# A nanobody against a thioredoxin domain-containing protein

The target is a thioredoxin domain-containing protein from Micromonosporaceae.

Target sequence: MRKAALLLVLLLAGCSTDPPAVDPSPSTVVPFAGCAGLGPGQAELPEVSLPCFAGGESVQMRQLRGPAVVNFWASWCEPCRAELPAFQRLSELNRVSVVGVATDDRRESAIALADDLGLKIPTLFDSSGELRRALGEPNLPLTLFIDSSGKVTKYVGPALTDEKLAELVRERLGVA

Starting nanobody, numbered sequentially rather than by an antibody scheme: EVQLVESGGGLVQAGGSLRLSCVASGITISDDALAWYRQPPGNERDWVATIKDEYLNYADSVKGRFTVSRDNAKNTLYLQMNSLEPEDTATYYCWDHDEDIWGQGTLVTVSS

A model of the two together, with the target as the first chain:
Amino acid sequence: MRKAALLLVLLLAGCSTDPPAVDPSPSTVVPFAGCAGLGPGQAELPEVSLPCFAGGESVQMRQLRGPAVVNFWASWCEPCRAELPAFQRLSELNRVSVVGVATDDRRESAIALADDLGLKIPTLFDSSGELRRALGEPNLPLTLFIDSSGKVTKYVGPALTDEKLAELVRERLGVA
Amino acid sequence: EVQLVESGGGLVQAGGSLRLSCVASGITISDDALAWYRQPPGNERDWVATIKDEYLNYADSVKGRFTVSRDNAKNTLYLQMNSLEPEDTATYYCWDHDEDIWGQGTLVTVSS
């Protein structure tokens, strides 16, 4: 068609777009560790799949392997900011799997908080809060404890300190 | 232009109440994480309250006395302050976390 030919320059620019730019946002600027090794397992969680912040395959929540600690947070949540360093320190002990879920948040805002706190744990992104709502939990912070059999218990309460977090890990997961 | 404008501050006696308003223009705040902060004279800015969807949370010092709310039709954030104490004296700021925009502040003075 002669009209399409008159728009040739724009069509060629659109059709021969730059070589598929490697998404410059992939894991290279993301502070979080990759999500490989979070499974395979069985967890008593909703049938929800979440993207890994660092890229790669989405993680199916039912396939998380216990013993694990899953912490839900958002960059706008002041009590979440207060407790996140305890989860980072717990992860550094390498005694249980520690996983973050950045929920109800903008990607860039979550990254900015993680950079500010030095948070590097494997983290899933749930921008719309799908998993939190499926769990029926309106409040943050929220922490899940998945034991080795896949049984899940919840903690909703004041920001966790290192001491209280260690206590819950021992009590709910049997890990010292 | 995007703006947040606080109002409702003033002088009140201890035990009294005030309602602060934060009117947004140039953006719609209904989906945003919104907060109140306050800066007591000669001190740092302290977090007071946050609202995001159904999430409501408060600093311990104001819990039970202050209520944050939002009227989406008016594009307005509110802070209802009851049982005011002299230590509540501060300039109160609203903040849209998602846009990183602050209001100009409104002064609240609570006399003993």
């Amino acid at each position: 068609m002669r009209k399409a030919a008159l728009l040739l320059v724009l069509l060629l620019a659109g059709c021969s777009t730059d070589p598929p730019a490697v998404d410059p946002s992939p894991s290279t600027v993301v502070p979080f560790a990759g999500c490989a090794g979070l499974g395979p397992g069985q967890a008593e969680l909703p049938e929800v799949s979440l993207p890994c912040f660092a890229g790669g395959e989405s993680v199916q929540m039912r396939q998380l392997r216990g013993p694990a600690v899953v912490n839900f947070w958002a960059s706008w949540c002041e009590p979440c900011r207060a407790e996140l360093p305890a989860f980072q320190r717990l992860s550094e002990l390498n005694r249980v799997s520690v996983v973050g879920v950045a929920t109800d948040d903008r990607r860039e805002s979550a990254i900015a908080l993680a950079d500010d706190l030095g948070l590097k744990i494997p983290t899933l992104f749930d921008s719309s809060g799908e998993l939190r709502r499926a769990l029926g939990e309106p409040n943050l912070p929220l922490t899940l404890f998945i034991d080795s059999s896949g049984k899940v218990t919840k903690y909703v309460g004041p920001a966790l300190t290192d001491e209280k977090l260690a206590e819950l890990v021992r009590e709910r997961l049997g890990v010292a | 232009e995007v703006q947040l404008v606080e109002s409702g501050g003033g002088l009140v006696q201890a035990g009294g109440s005030l309602r602060l308003s934060c009117v947004a223009s140039g953006i719609t705040i209904s989906d945003d994480a919104l907060a109140w902060y306050r800066q007591p004279p000669g001190n740092e800015r302290d977090w007071v309250a946050t609202i995001k969807d159904e999430y409501l949370n408060y600093a311990d010092s104001v819990k039970g006395r202050f209520t944050v709310s939002r009227d989406n039709a008016k594009n307005t954030l509110y802070l209802q302050m009851n049982s005011l104490e002299p230590e509540d004296t501060a300039t109160y700021y609203c903040w849209d976390h998602d846009e990183d925009i602050w209001g100009q502040g409104t002064l609240v003075t609570v006399s003993s």

Every structure and binding effect here is a computer prediction, not a measurement.

## CDR2 near the target's Pro138 and Leu140

What does changing the binder's glutamate 54 to serine do to binding? Nothing notable; predicted binding holds steady. Neither side chain at this CDR2 position keeps a lasting contact with the target, so the charge seems dispensable. The starting design remains the parent, the best design so far and the basis of the next step.

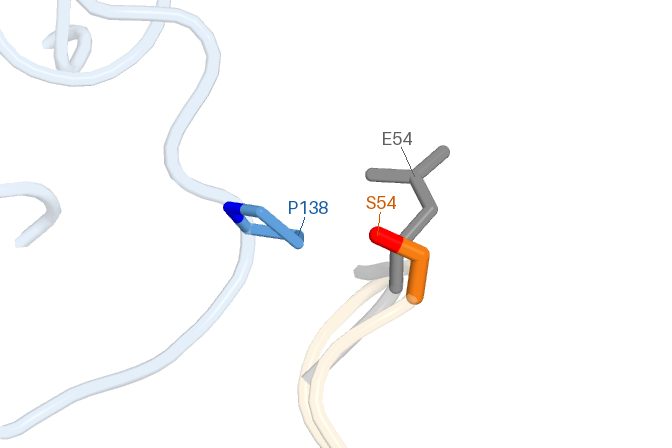
Glutamate 54 to serine, with the old side chain in gray, the new one in orange and the target's Pro138 in blue. The close-ups each come from a single predicted structure, whose polar contacts are dashed; the text follows the consensus of the predictions, so the two can differ.

If the tyrosine 55 to lysine variant were built, would it beat the parent? Probably not; it is predicted to fall far short. The binder's Tyr55 rests against the target's Trp76 and Leu140, whereas the lysine variant has no reliably modelled pose. A positive charge may be unwelcome on this nonpolar patch, with the target's Arg132 nearby. Tyrosine stays.

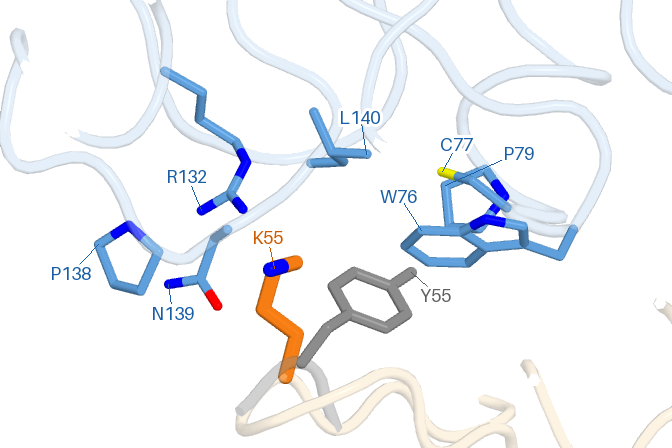
Tyrosine 55 to lysine, laid onto the parent's pose, with the target's Trp76, Arg132 and Leu140.

## CDR3 at the target's Ser75 and Arg106

Does changing histidine 97 to arginine disrupt the binder's association with the target? Yes, predicted association is severely disrupted. In the parent, His97 hydrogen-bonds to the target's Ser75 and nestles against both Ser75 and Trp76. With arginine, the binder cannot be placed with confidence. Arginine can also donate hydrogen bonds, but it is probably too long or too highly charged for this spot.

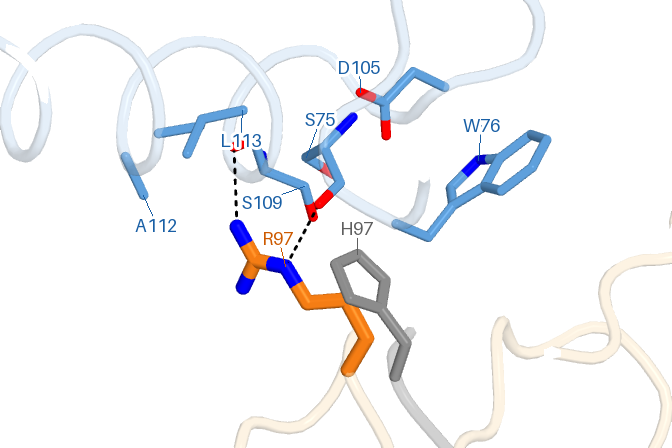
Histidine 97 to arginine, with target residues including Ser75, Trp76, Asp105 and Ser109.

Is it true that changing histidine 97 to glutamate alters binding very little? No; predicted binding deteriorates sharply. Again no dependable pose replaces the histidine's contacts with the target's Ser75 and Trp76. Since both charges fare badly, the likely requirement is a compact ring that can pack and hydrogen-bond at once. His97 is retained.

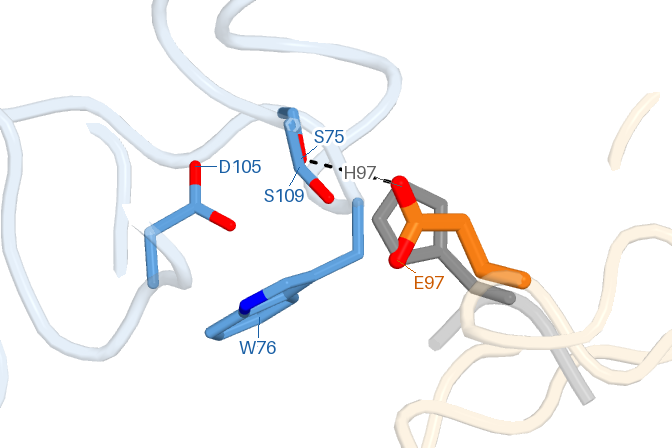
Histidine 97 to glutamate, with the target's Ser75, Trp76, Asp105 and Ser109.

Does changing aspartate 98 to alanine improve complementarity at the interface? No, predicted binding is about the same. The binder's Asp98 lies against the target's Arg106 and shares a backbone hydrogen bond with it, while alanine only grazes that residue. An acid beside an arginine can look important, but this pairing appears to add little. The parent stands.

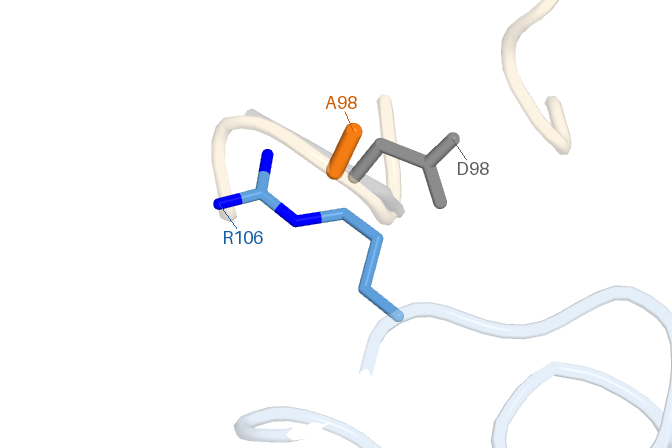
Aspartate 98 to alanine, beside the target's Arg106.

## Around the target's Trp76 and along the rim

What does changing alanine 33 to glycine do to binding? It weakens predicted binding. Ala33, in the binder's CDR1, touches the target's Trp76, and glycine keeps no regular contact. The lost methyl group probably fills a small space beside the indole ring, though glycine may also loosen the loop. Alanine stays.

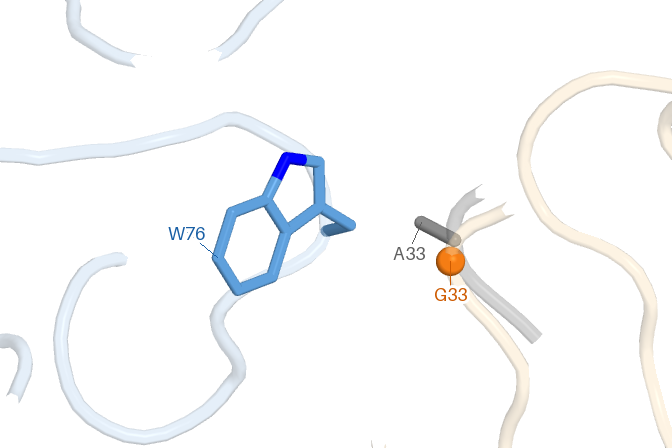
Alanine 33 to glycine, beside the target's Trp76.

Assuming the aspartate 100 to lysine variant were built, would it beat the parent? Most likely, yes, and by a wide predicted margin. Asp100, in the binder's CDR3, has no persistent target contact, and lysine merely brushes the target's Ser109, so direct contacts do not explain the gain.

One possibility is electrostatic. The substitution reverses a charge in the binder's acidic run of Asp98, Glu99 and Asp100, which may ease its approach to the target's Asp104 and Asp105. The Lys100 design becomes the parent.

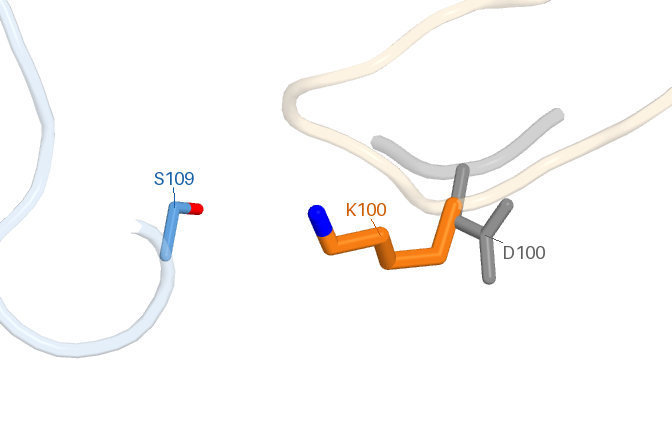
Aspartate 100 to lysine, with the target's Ser109.

Does changing lysine 52 to glutamate disrupt association with the target? Yes, the predicted disruption is severe. Lys52 in the binder's CDR2 leans on the target's Trp76, and the variant yields no trustworthy pose. Lysine's long hydrocarbon stem and positive tip both suit an aromatic neighbor. Glutamate is shorter and may also be repelled by the target's Asp104. Lys52 is kept.

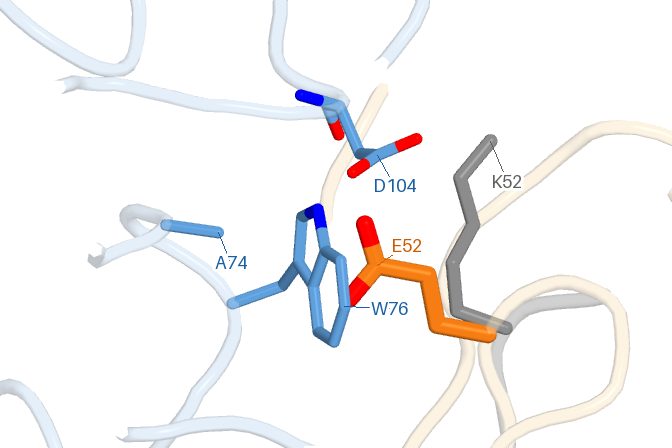
Lysine 52 to glutamate, laid onto the parent's pose, with the target's Ala74, Trp76 and Asp104.

With Lys100 now in the parent, is it true that changing glutamate 54 to serine alters binding very little? Yes, the two designs are predicted to be about even. As before, neither residue engages the target consistently, and the charge reversal in CDR3 seems to give this CDR2 position no new role. The parent keeps glutamate.

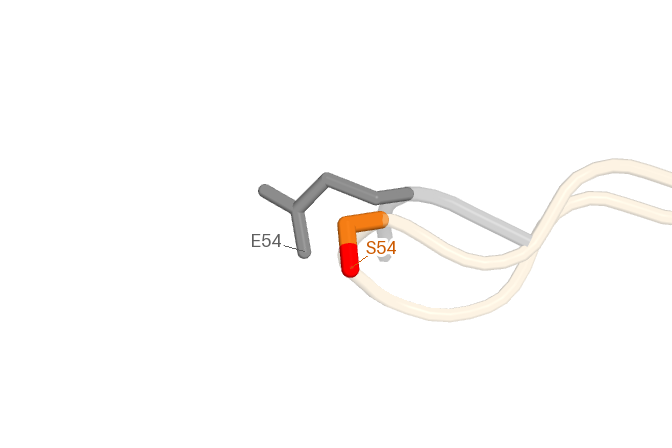
Glutamate 54 to serine, with no target residue close enough to be drawn.

Does changing alanine 33 to leucine improve complementarity? No, predicted binding becomes much worse. Alanine fits against the target's Trp76, but with leucine the binder's placement is uncertain. Read alongside the glycine step, this suggests a space that rewards a methyl group and cannot hold a larger, branched side chain, even a hydrophobic one. The substitution is dropped.

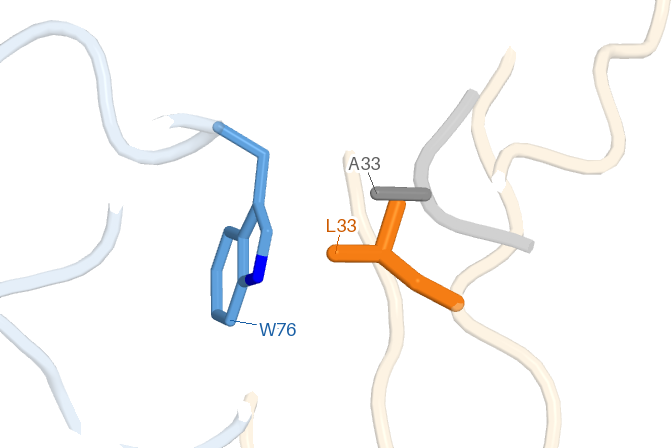
Alanine 33 to leucine, beside the target's Trp76.

## CDR3 facing the target's Asp105, Arg106 and Ser109

What does changing glutamate 99 to alanine do to binding? Very little, according to the prediction. In the current parent, Glu99 forms a salt bridge with the target's Arg106, and alanine offers no stable contact in its place. Salt bridges often gain little over leaving both charges in water, which may be the case here. The parent is unchanged.

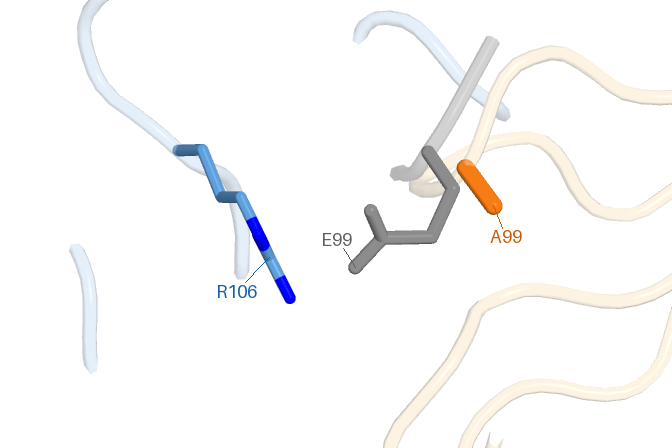
Glutamate 99 to alanine, with the target's Arg106.

If the aspartate 98 to tyrosine variant were built, would it beat the parent? Most likely, yes; predicted binding improves. Aspartate contacts only the target's Arg106, through packing and a backbone hydrogen bond. Tyrosine hydrogen-bonds to the target's Trp76 and Asp105 and lies against Trp76, Arg106 and Ser109.

A broad ring with a polar tip seems well suited to spanning these two stretches of the target. Tyr98 is carried forward with Lys100 in the new parent.

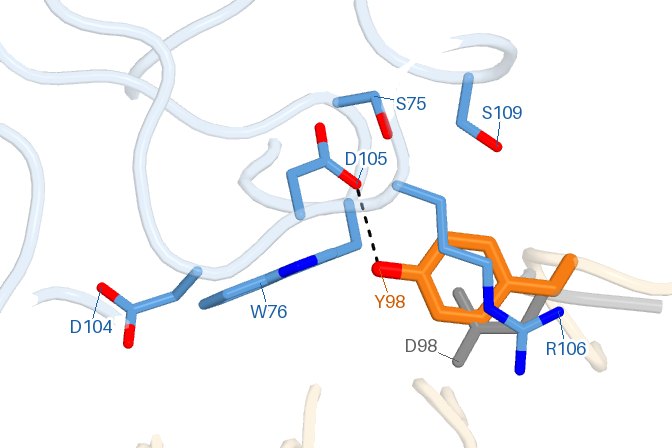
Aspartate 98 to tyrosine, with target residues including Trp76, Asp105, Arg106 and Ser109.

Does changing tyrosine 98 to asparagine disrupt association? Yes, predicted association is weaker. The pose shifts, and asparagine falls back on the contacts aspartate makes, a backbone hydrogen bond and packing with the target's Arg106. Although it is a capable hydrogen-bonding residue, it seems too short to reach the target's Trp76 and Asp105. Tyrosine stays.

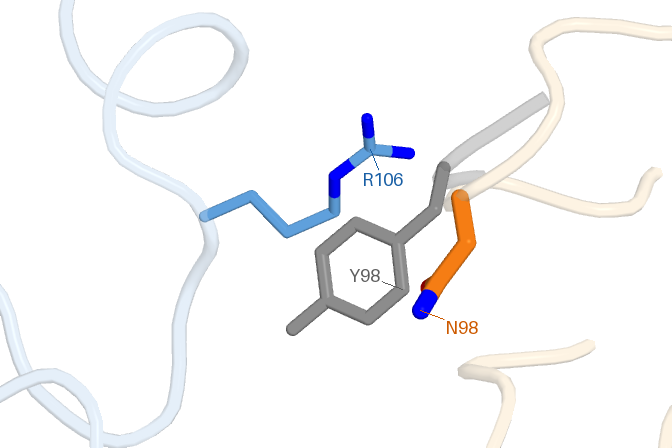
Tyrosine 98 to asparagine, with the old binder laid onto the new pose beside the target's Arg106.

Is it true that changing tyrosine 98 to threonine alters binding very little? No; modelled binding deteriorates greatly. Threonine also has the backbone hydrogen bond and packing with the target's Arg106, while giving up Trp76, Asp105 and Ser109. The binder's Glu99 regains its salt bridge with Arg106, but that apparently cannot make up for the ring. These contacts do not show why threonine costs more than asparagine. The parent stands.

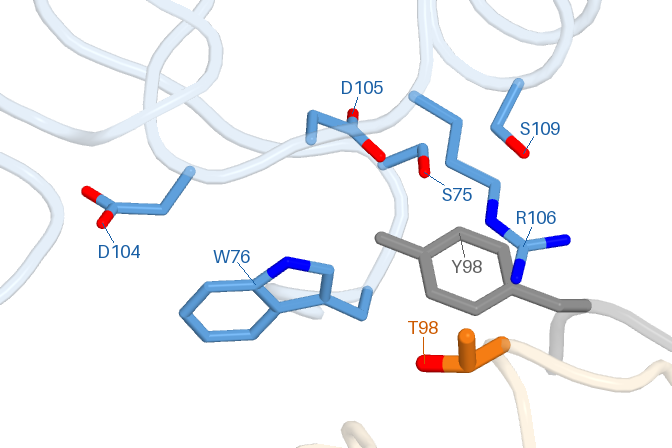
Tyrosine 98 to threonine, with the target's Trp76, Asp105, Arg106 and Ser109.

Does changing tyrosine 98 to glycine improve complementarity? No, predicted binding worsens markedly. In place of tyrosine's wide footprint, glycine has only a backbone hydrogen bond to the target's Arg106. The binder's neighboring His97 also loses its hydrogen bond and packing with the target's Ser75. This suggests that a side chain at position 98 helps hold CDR3 in shape, and Tyr98 is retained.

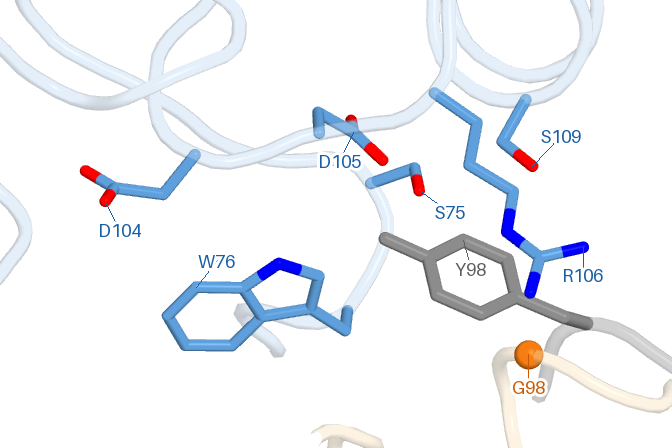
Tyrosine 98 to glycine, with target residues including Ser75, Trp76, Asp105 and Arg106.

## CDR2 and CDR1 beside the target's Trp76

What does changing tyrosine 55 to glycine do to binding? Nothing notable overall; predicted binding stays level. Tyrosine's packing against the target's Trp76 and Leu140 gives way to faint contact with Pro138 and Asn139, and the binder's Tyr98 loses its hydrogen bond and packing with Trp76. In exchange, the binder's Thr50 meets Trp76, and its Glu54 forms salt bridges with the target's Arg132 and Arg133.

The gains appear to offset the losses. The lysine result at this position may therefore owe more to the added charge than to the missing ring, although that step has a different parent. With no predicted advantage for glycine, Tyr55 stays.

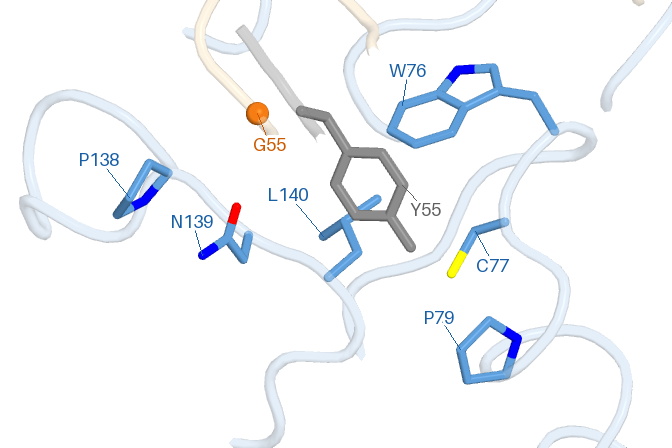
Tyrosine 55 to glycine, with the target's Trp76, Pro138, Asn139 and Leu140.

Assuming the alanine 33 to tryptophan variant were built, would it beat the parent? Probably not; it is expected to bind far more weakly. Where alanine sits against the target's Trp76, tryptophan leaves the binder without a convincing pose. Indole rings can stack when there is room, but as with leucine, the bulk probably crowds this site. The parent keeps Ala33.

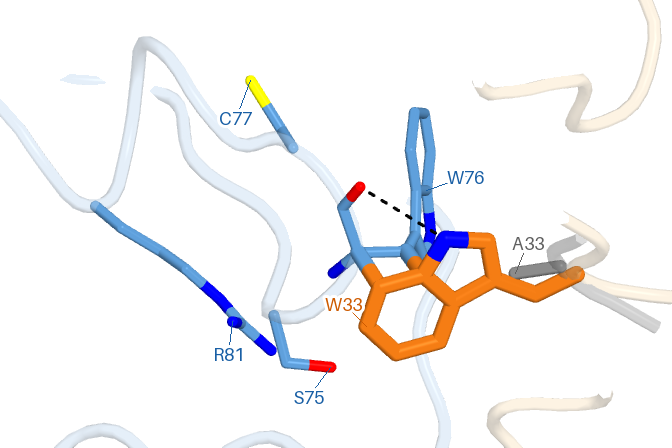
Alanine 33 to tryptophan, with the target's Ser75, Trp76, Cys77 and Arg81.

## The whole interface

The best design carries two substitutions, aspartate 98 to tyrosine and aspartate 100 to lysine. It is predicted to bind far better than the starting nanobody, and its interface is modelled with confidence.

Final sequence: EVQLVESGGGLVQAGGSLRLSCVASGITISDDALAWYRQPPGNERDWVATIKDEYLNYADSVKGRFTVSRDNAKNTLYLQMNSLEPEDTATYYCWDHYEKIWGQGTLVTVSS

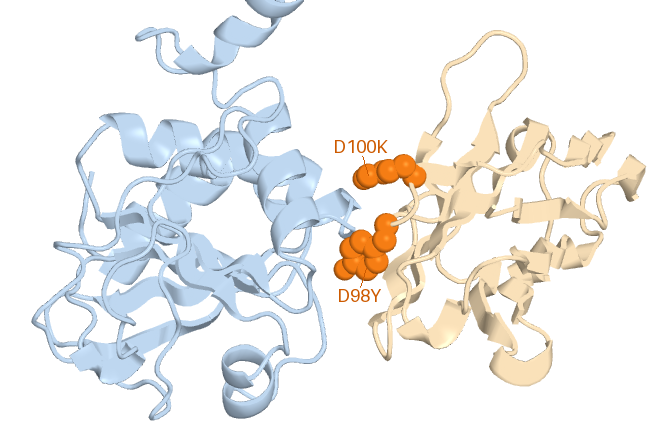
The final complex, with the target in pale blue, the binder in pale orange and the changed side chains, Tyr98 and Lys100, as orange spheres.

The predictions favor a binder that surrounds the target's Trp76, here with positions 33, 52, 55, 97 and 98. Among the residues tried, they favor a small alanine at 33, lysine over glutamate at 52, and histidine at 97, where it also hydrogen-bonds to the target's Ser75. At 98 they favor tyrosine, which links the target's Trp76 with Asp105, Arg106 and Ser109. At 100 they strongly prefer lysine to aspartate, despite scant direct contact.

The binder's framework also takes part, with Tyr37 hydrogen-bonding to the target's Glu78 and Trp47 resting on Glu78 and Pro79, though no step tests either. Binder positions 54 and 99 tolerate losing their negative charge, and position 55 accepts glycine when other contacts rearrange.

The predictions argue against glycine or bulk at 33, glutamate at 52, lysine at 55, arginine or glutamate at 97, and trading the tyrosine at 98 for a small residue.